How does a binder grip a helical surface where oily side chains sit among charged ones? Covering the oily groups keeps them out of water, but it can also strip water from the charges next door. That is the problem posed by this site on a DUF4325 domain-containing protein from Pseudomonadota.

The target sequence: MEYSGNIMTNQKIITVVKDYSKSPYGRYSNEVQAGEEDTTGERFRKELLEPALHQYDYVIVDLTGYNRYARSFIDEAFGGLISSGAFTLHDLQQKLSYRHDDLPSIVELIRSRIEWAEEMRHIE

The starting binder, a nanobody: QLQLVESGGGLVQAGGSMRLSCAASGSLGKRATGWHRQAPGKQRELVAAIFRGETDYDDSVKGRFTISRDNTKNTVYLQMNSLKVEDTAVYYCARRGSETSDLAYWGQGTQVTVSS

Backbone model:
Amino acid sequence: MEYSGNIMTNQKIITVVKDYSKSPYGRYSNEVQAGEEDTTGERFRKELLEPALHQYDYVIVDLTGYNRYARSFIDEAFGGLISSGAFTLHDLQQKLSYRHDDLPSIVELIRSRIEWAEEMRHIE
Amino acid sequence: QLQLVESGGGLVQAGGSMRLSCAASGSLGKRATGWHRQAPGKQRELVAAIFRGETDYDDSVKGRFTISRDNTKNTVYLQMNSLKVEDTAVYYCARRGSETSDLAYWGQGTQVTVSS
């Protein structure tokens, strides 16, 4: 919805390296070793990303500042939005954007994992 | 429309191998395809899936089962090795429905029985 006198009044920017971790790692919180910080995709999704998607009209995730995101982190952080049942691809197309100023391959990976999760949503 | 027919099931000894086939009546398209199973008294569960050449597996079958797809034959396979009694189930092939439908296409299933 681009024009009705109130196009975008409420958005959130999540900067991963500032708001979460300078070097996020891992998929599930229950796999984090004792004494280590939980910087997993599961925690990022549950504590930052999903709450923001429920609270704001639009969420922008800025992944700039770290170049070594594992596939498993991206799967759980972003694909998990759909596979957990919280959102559909259509929902995310309306509410979510993501960027990495240095690595377009990270943006492509996120898109691919979201599409995978959507494809699985109807086969399960 | 699209019909899926599973075959290749039967009785096999624990430790043995078996290959299931899922023949489609037409093109499988660019949609995800998967194998599910349902053991007696349990809910149907996804066992393996393939989409854009990428595969994924339930943890209980990783390293033992392999899904593959032959687009020239419109067929999806499940190679099952090192079979265990707990793999006993009816195995179903499924393909995600069209973009405008929430329904998946399902086969009628093939029984796999693993004896000790």

Every structure and outcome here is computed, and none is measured. Residues are numbered sequentially along each chain, without an antibody numbering scheme. Each step changes the binder and is compared with the best design so far. At first that is the starting design, which has no reliable placement on the target.

What happens with R to L at position 96 and E to A at position 99, both in the CDR3 loop?

Prediction: The pair ranks worse. Two charged side chains become nonpolar, but neither version has a dependable pose, so contacts cannot explain the loss.

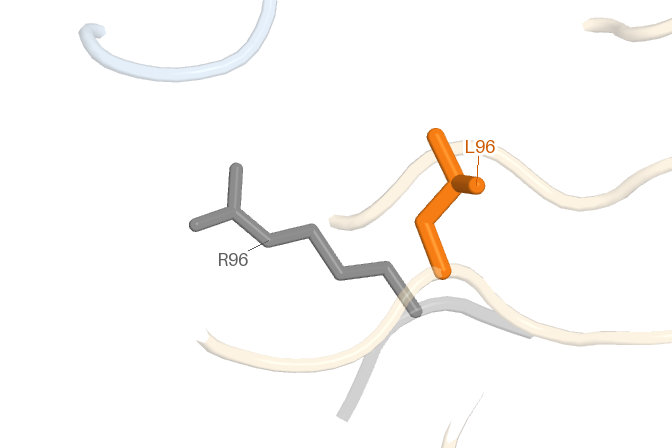
R to L at position 96, with the old binder overlaid on the new pose and no target residue near enough to draw; close-ups show old side chains in gray, new ones in orange and target residues in blue. Each close-up shows one of several predicted models, with close polar atoms joined by dashes; the description keeps to bonds found in a majority of the models.

What about R to D at position 96?

Prediction: Predicted affinity falls. The charge goes from positive to negative, and the binder's placement stays too uncertain to say why that hurts.

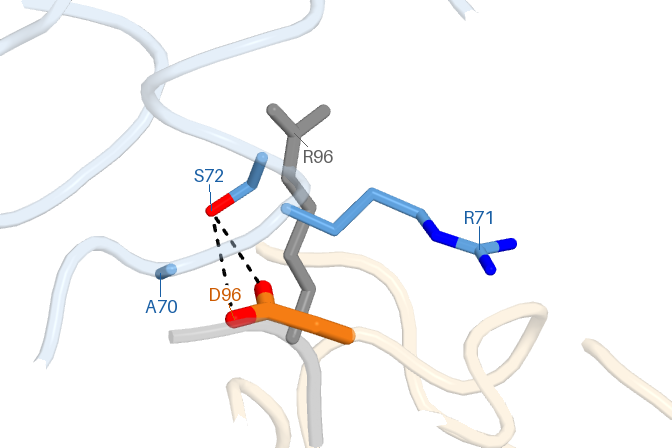
R to D at position 96, with the old binder overlaid on the new pose, near target A70, R71 and S72.

How does R to N at position 52, in CDR2, fare?

Prediction: It ranks about the same, so the starting design stays. The shorter, neutral asparagine makes no consistent contact with the target, and the arginine has no trustworthy pose for comparison.

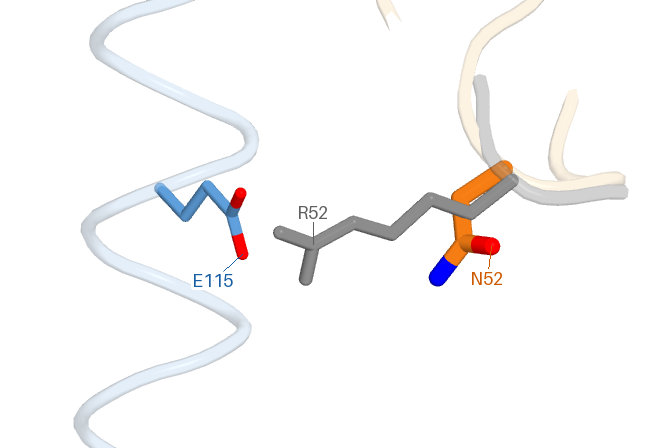
R to N at position 52, with target E115.

What does R to Y at position 96 do?

Prediction: Predicted affinity decreases. An aromatic ring replaces the flexible, charged chain, but the pose remains unresolved, as does the reason.

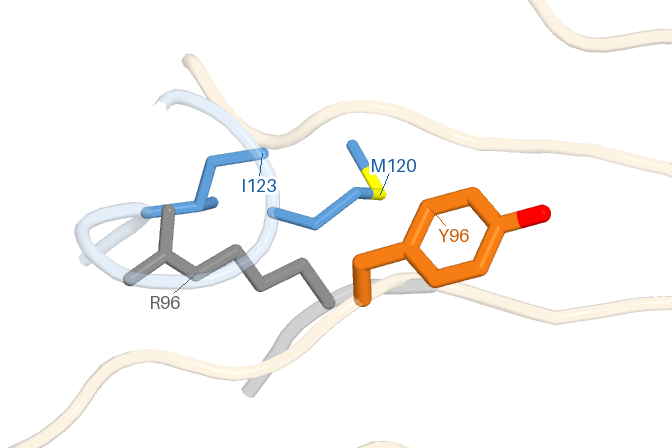
R to Y at position 96, with the old binder overlaid on the new pose, near target M120 and I123.

And A to I at position 49, in CDR2?

Prediction: This step ranks worse. Isoleucine needs much more room than alanine, though without a reliable pose for either, crowding is only a guess.

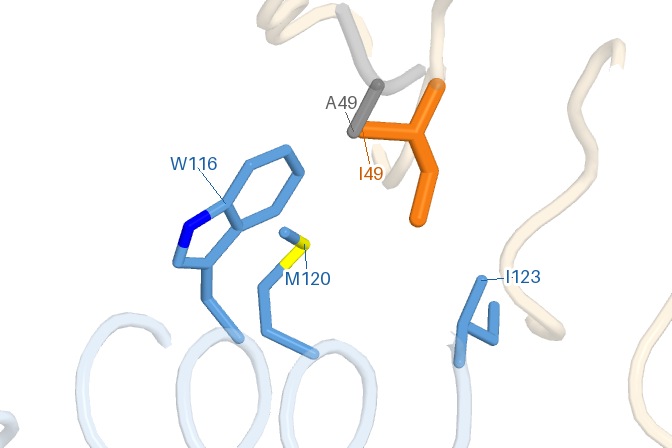
A to I at position 49, with target W116, M120 and I123.

What follows from R to V at position 96?

Prediction: Predicted affinity rises, and this becomes the best design so far. Where arginine gave no settled pose, valine rests against target H122 and I123. A compact, nonpolar side chain plausibly suits the histidine ring and the oily isoleucine better than a long, charged one.

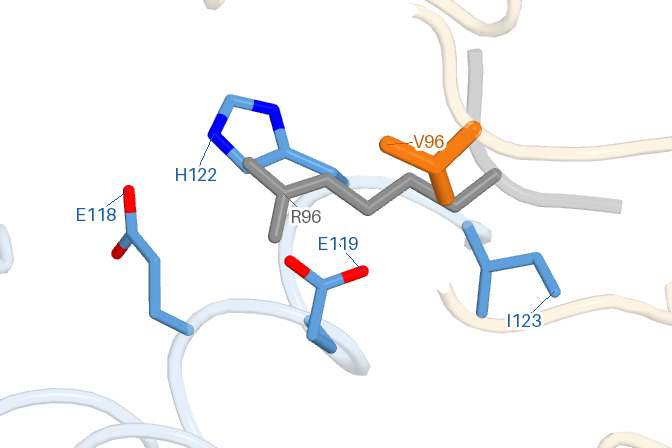
R to V at position 96, with target E118, E119, H122 and I123.

How about D to K at position 56, in CDR2?

Prediction: Predicted affinity increases sharply, and the change is kept. Aspartate lies against target W116. Lysine keeps that contact, adds target M120 and forms a salt bridge with target E124. Both parts of lysine probably help: its hydrocarbon stem covers nonpolar surface, while its positive tip pairs with an acid that aspartate would repel.

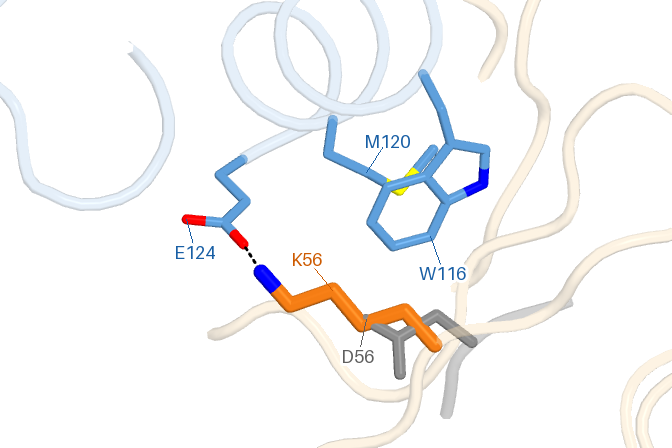
D to K at position 56, with target W116, M120 and E124.

What comes of R to H at position 31, in CDR1, together with K to H at position 56?

Prediction: The design ranks worse. Binder R31 lies along target E119 and forms a salt bridge with it, whereas H31 only grazes it. Binder H56 still meets target W116 and M120 but loses the bridge to E124. Histidine is shorter and mostly uncharged, which could explain the lost bridges, but this step cannot divide the blame.

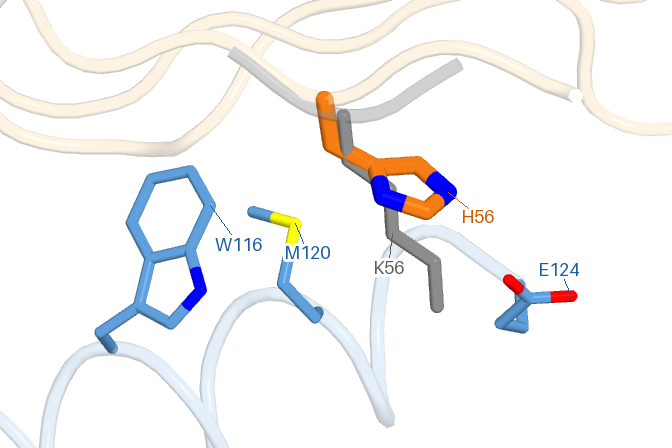
K to H at position 56, with target W116, M120 and E124.

What happens with V to Y at position 96?

Prediction: Predicted affinity falls steeply. Tyrosine keeps valine's contact with target I123 but loses H122. Elsewhere, binder H36 loses its hydrogen bond to the backbone of target I123, and binder L46 and A49 part from target E124 and M120, respectively. Binder E99 gains a salt bridge with target R121 but also nears the like-charged target E118. The bulky ring seems to shift the wider interface.

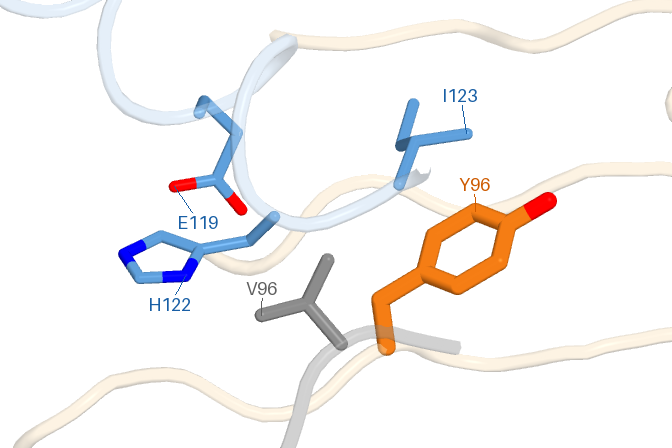
V to Y at position 96, with target E119, H122 and I123.

And V to I at position 96?

Prediction: Predicted affinity is essentially unchanged, and valine stays. Isoleucine touches the same target residues, H122 and I123, while binder A32 picks up a contact with I123. There appears to be room for an extra carbon, but little reward.

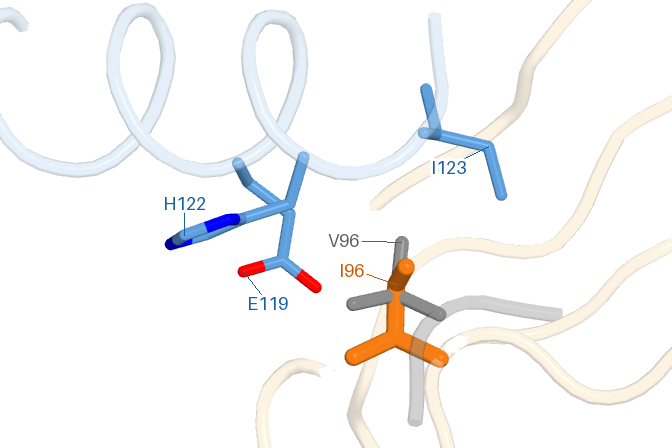
V to I at position 96, with target E119, H122 and I123.

What about V to T at position 96?

Prediction: It ranks worse. Threonine keeps the contacts with target H122 and I123 and adds a hydrogen bond to target E119, so contacts alone do not explain the result. It has nearly valine's shape, with a hydroxyl replacing a methyl, and pulling that hydroxyl from water may cost more than the new bond repays.

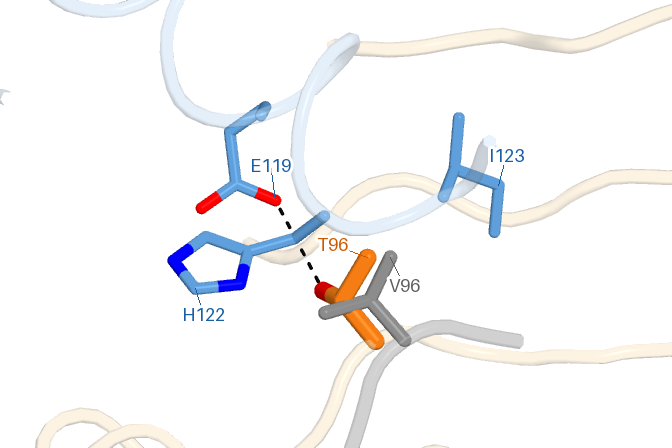
V to T at position 96, with target E119, H122 and I123.

How does R to K at position 31 fare?

Prediction: The ranking holds about level, and arginine is retained. Lysine only brushes target E119, giving up arginine's close contact and salt bridge. That bridge seems dispensable, at least while the position stays positive.

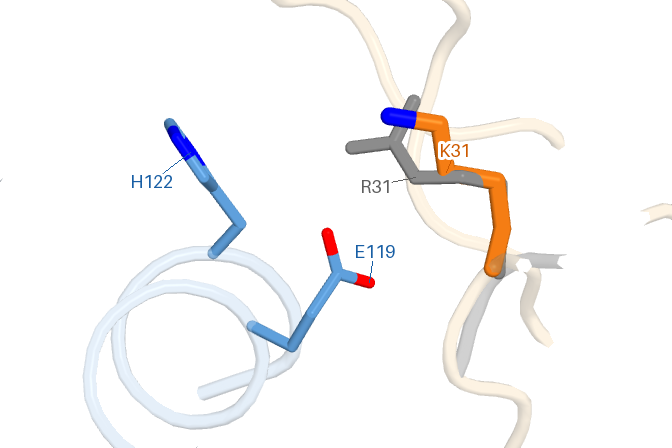
R to K at position 31, with target E119 and H122.

What does E to R at position 54, in CDR2, do?

Prediction: The design ranks far worse. Glutamate forms salt bridges with target R71 and R113 and leans on target W116. With arginine, the binder can no longer be placed reliably. The likely cause is repulsion, since a positive side chain would now face the target's arginines.

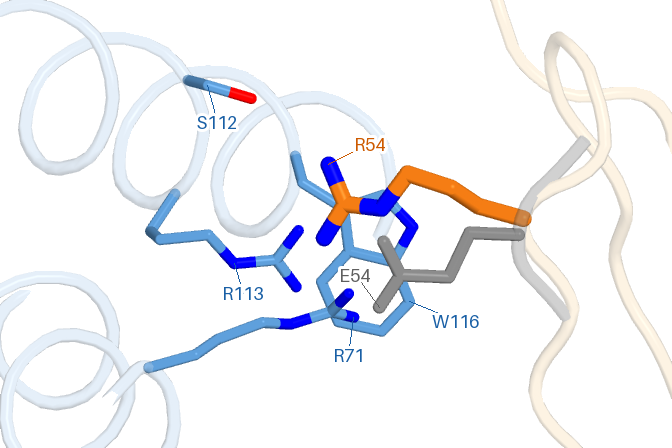
E to R at position 54, with the variant overlaid on the earlier pose, near target R71, S112, R113 and W116.

And E to D at position 54?

Prediction: Predicted affinity decreases. Aspartate still bridges to target R71 and R113 and touches target W116, so no lost partner accounts for the drop. Being one carbon shorter, it may reach them with poorer geometry.

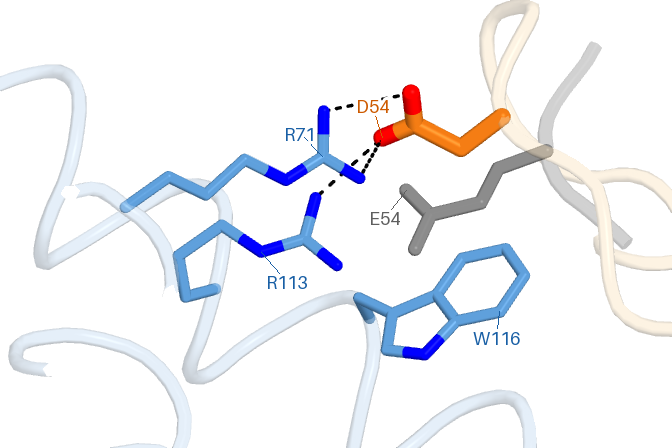
E to D at position 54, with target R71, R113 and W116.

What comes of A to V at position 49 together with V to I at position 96?

Prediction: The combination ranks worse. Binder V49 meets target M120 and I123, just as alanine does, and binder I96 adds target E119 to its contacts with H122 and I123. Because isoleucine at 96 is neutral on its own, suspicion falls on position 49. Isoleucine there also ranks worse in the starting design, suggesting that space is tight.

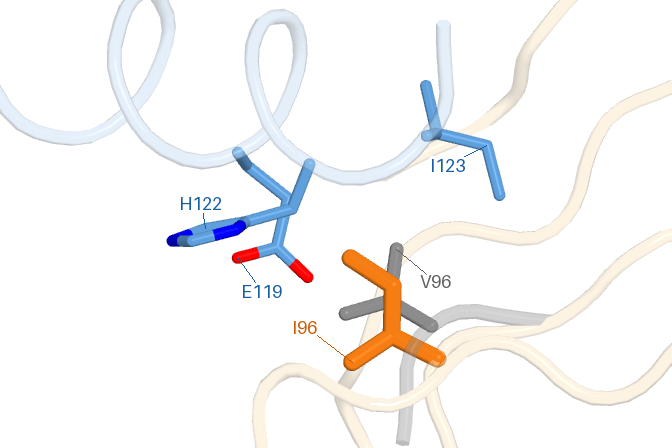
V to I at position 96, with target E119, H122 and I123.

How about F to R at position 51, in CDR2?

Prediction: Predicted affinity falls a long way. Phenylalanine sits against target W116 and E119, while the arginine variant has no dependable pose. Arginine could in principle pair with that glutamate, but a flat, nonpolar ring beside the tryptophan appears to matter more.

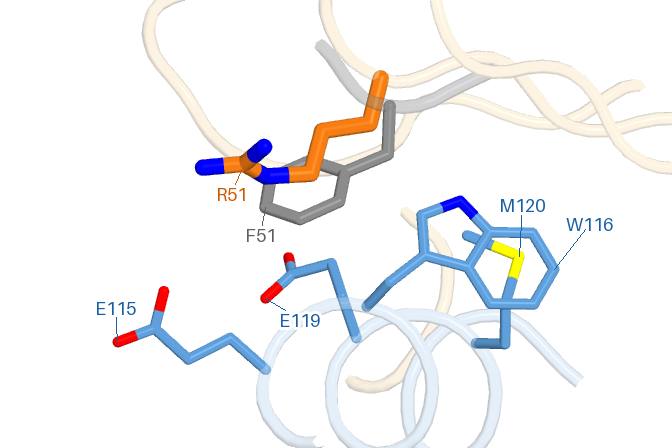
F to R at position 51, with the variant overlaid on the earlier pose, near target E115, W116, E119 and M120.

What happens with A to V at position 94 and A to L at position 104, both in CDR3?

Prediction: Predicted affinity increases, and both changes are kept. Binder A94 only just reaches target I123, and binder A104 has no consistent partner. Valine and leucine both press against I123, probably shielding more of it from water. They arrive together, so neither can take the credit alone.

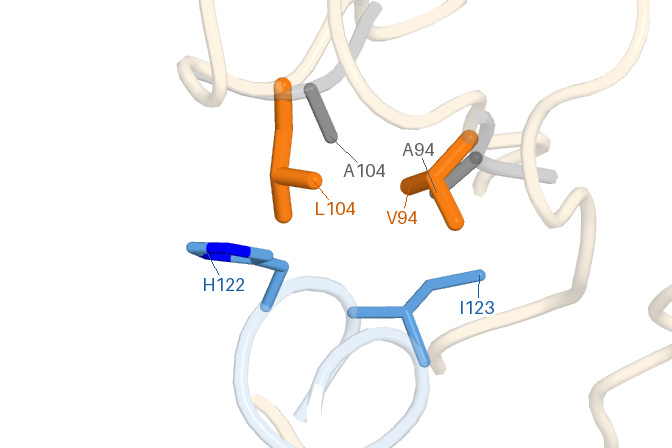
A to V at position 94 and A to L at position 104, with target H122 and I123.

This design is the best overall and ranks far better than the start, with a confidently predicted interface. It carries D to K at position 56, A to V at position 94, R to V at position 96 and A to L at position 104.

The final sequence: QLQLVESGGGLVQAGGSMRLSCAASGSLGKRATGWHRQAPGKQRELVAAIFRGETKYDDSVKGRFTISRDNTKNTVYLQMNSLKVEDTAVYYCVRVGSETSDLLYWGQGTQVTVSS

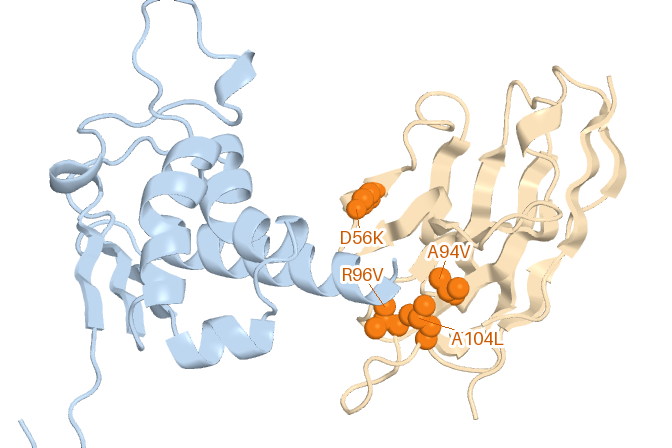
The whole final complex, with the target in pale blue, the binder in pale orange and side chains that differ from the start as orange spheres.

Against this target, the predictions favor a fitted nonpolar surround for target I123, supplied by binder L46, A49, V94, V96 and L104, while binder H36 hydrogen bonds to its backbone. Position 96 does best with valine or isoleucine, both nonpolar and branched close to the backbone. Position 49 does best as alanine, whereas 94 and 104, taken together, benefit from larger oily side chains.

Around target W116, the predictions favor an aromatic ring at binder position 51, flanked by long side chains whose charges complement the target's: glutamate at 54 for target R71 and R113, and lysine at 56 for target E124. Binder R31, R52 and D102 meet target E119, E115 and H122, respectively, though these steps do not show that any of them is essential.

The changes to avoid, by these predictions, are extra bulk at 49, arginine at 51, a reversed charge or shorter acid at 54, and a charged, polar or large aromatic side chain at 96.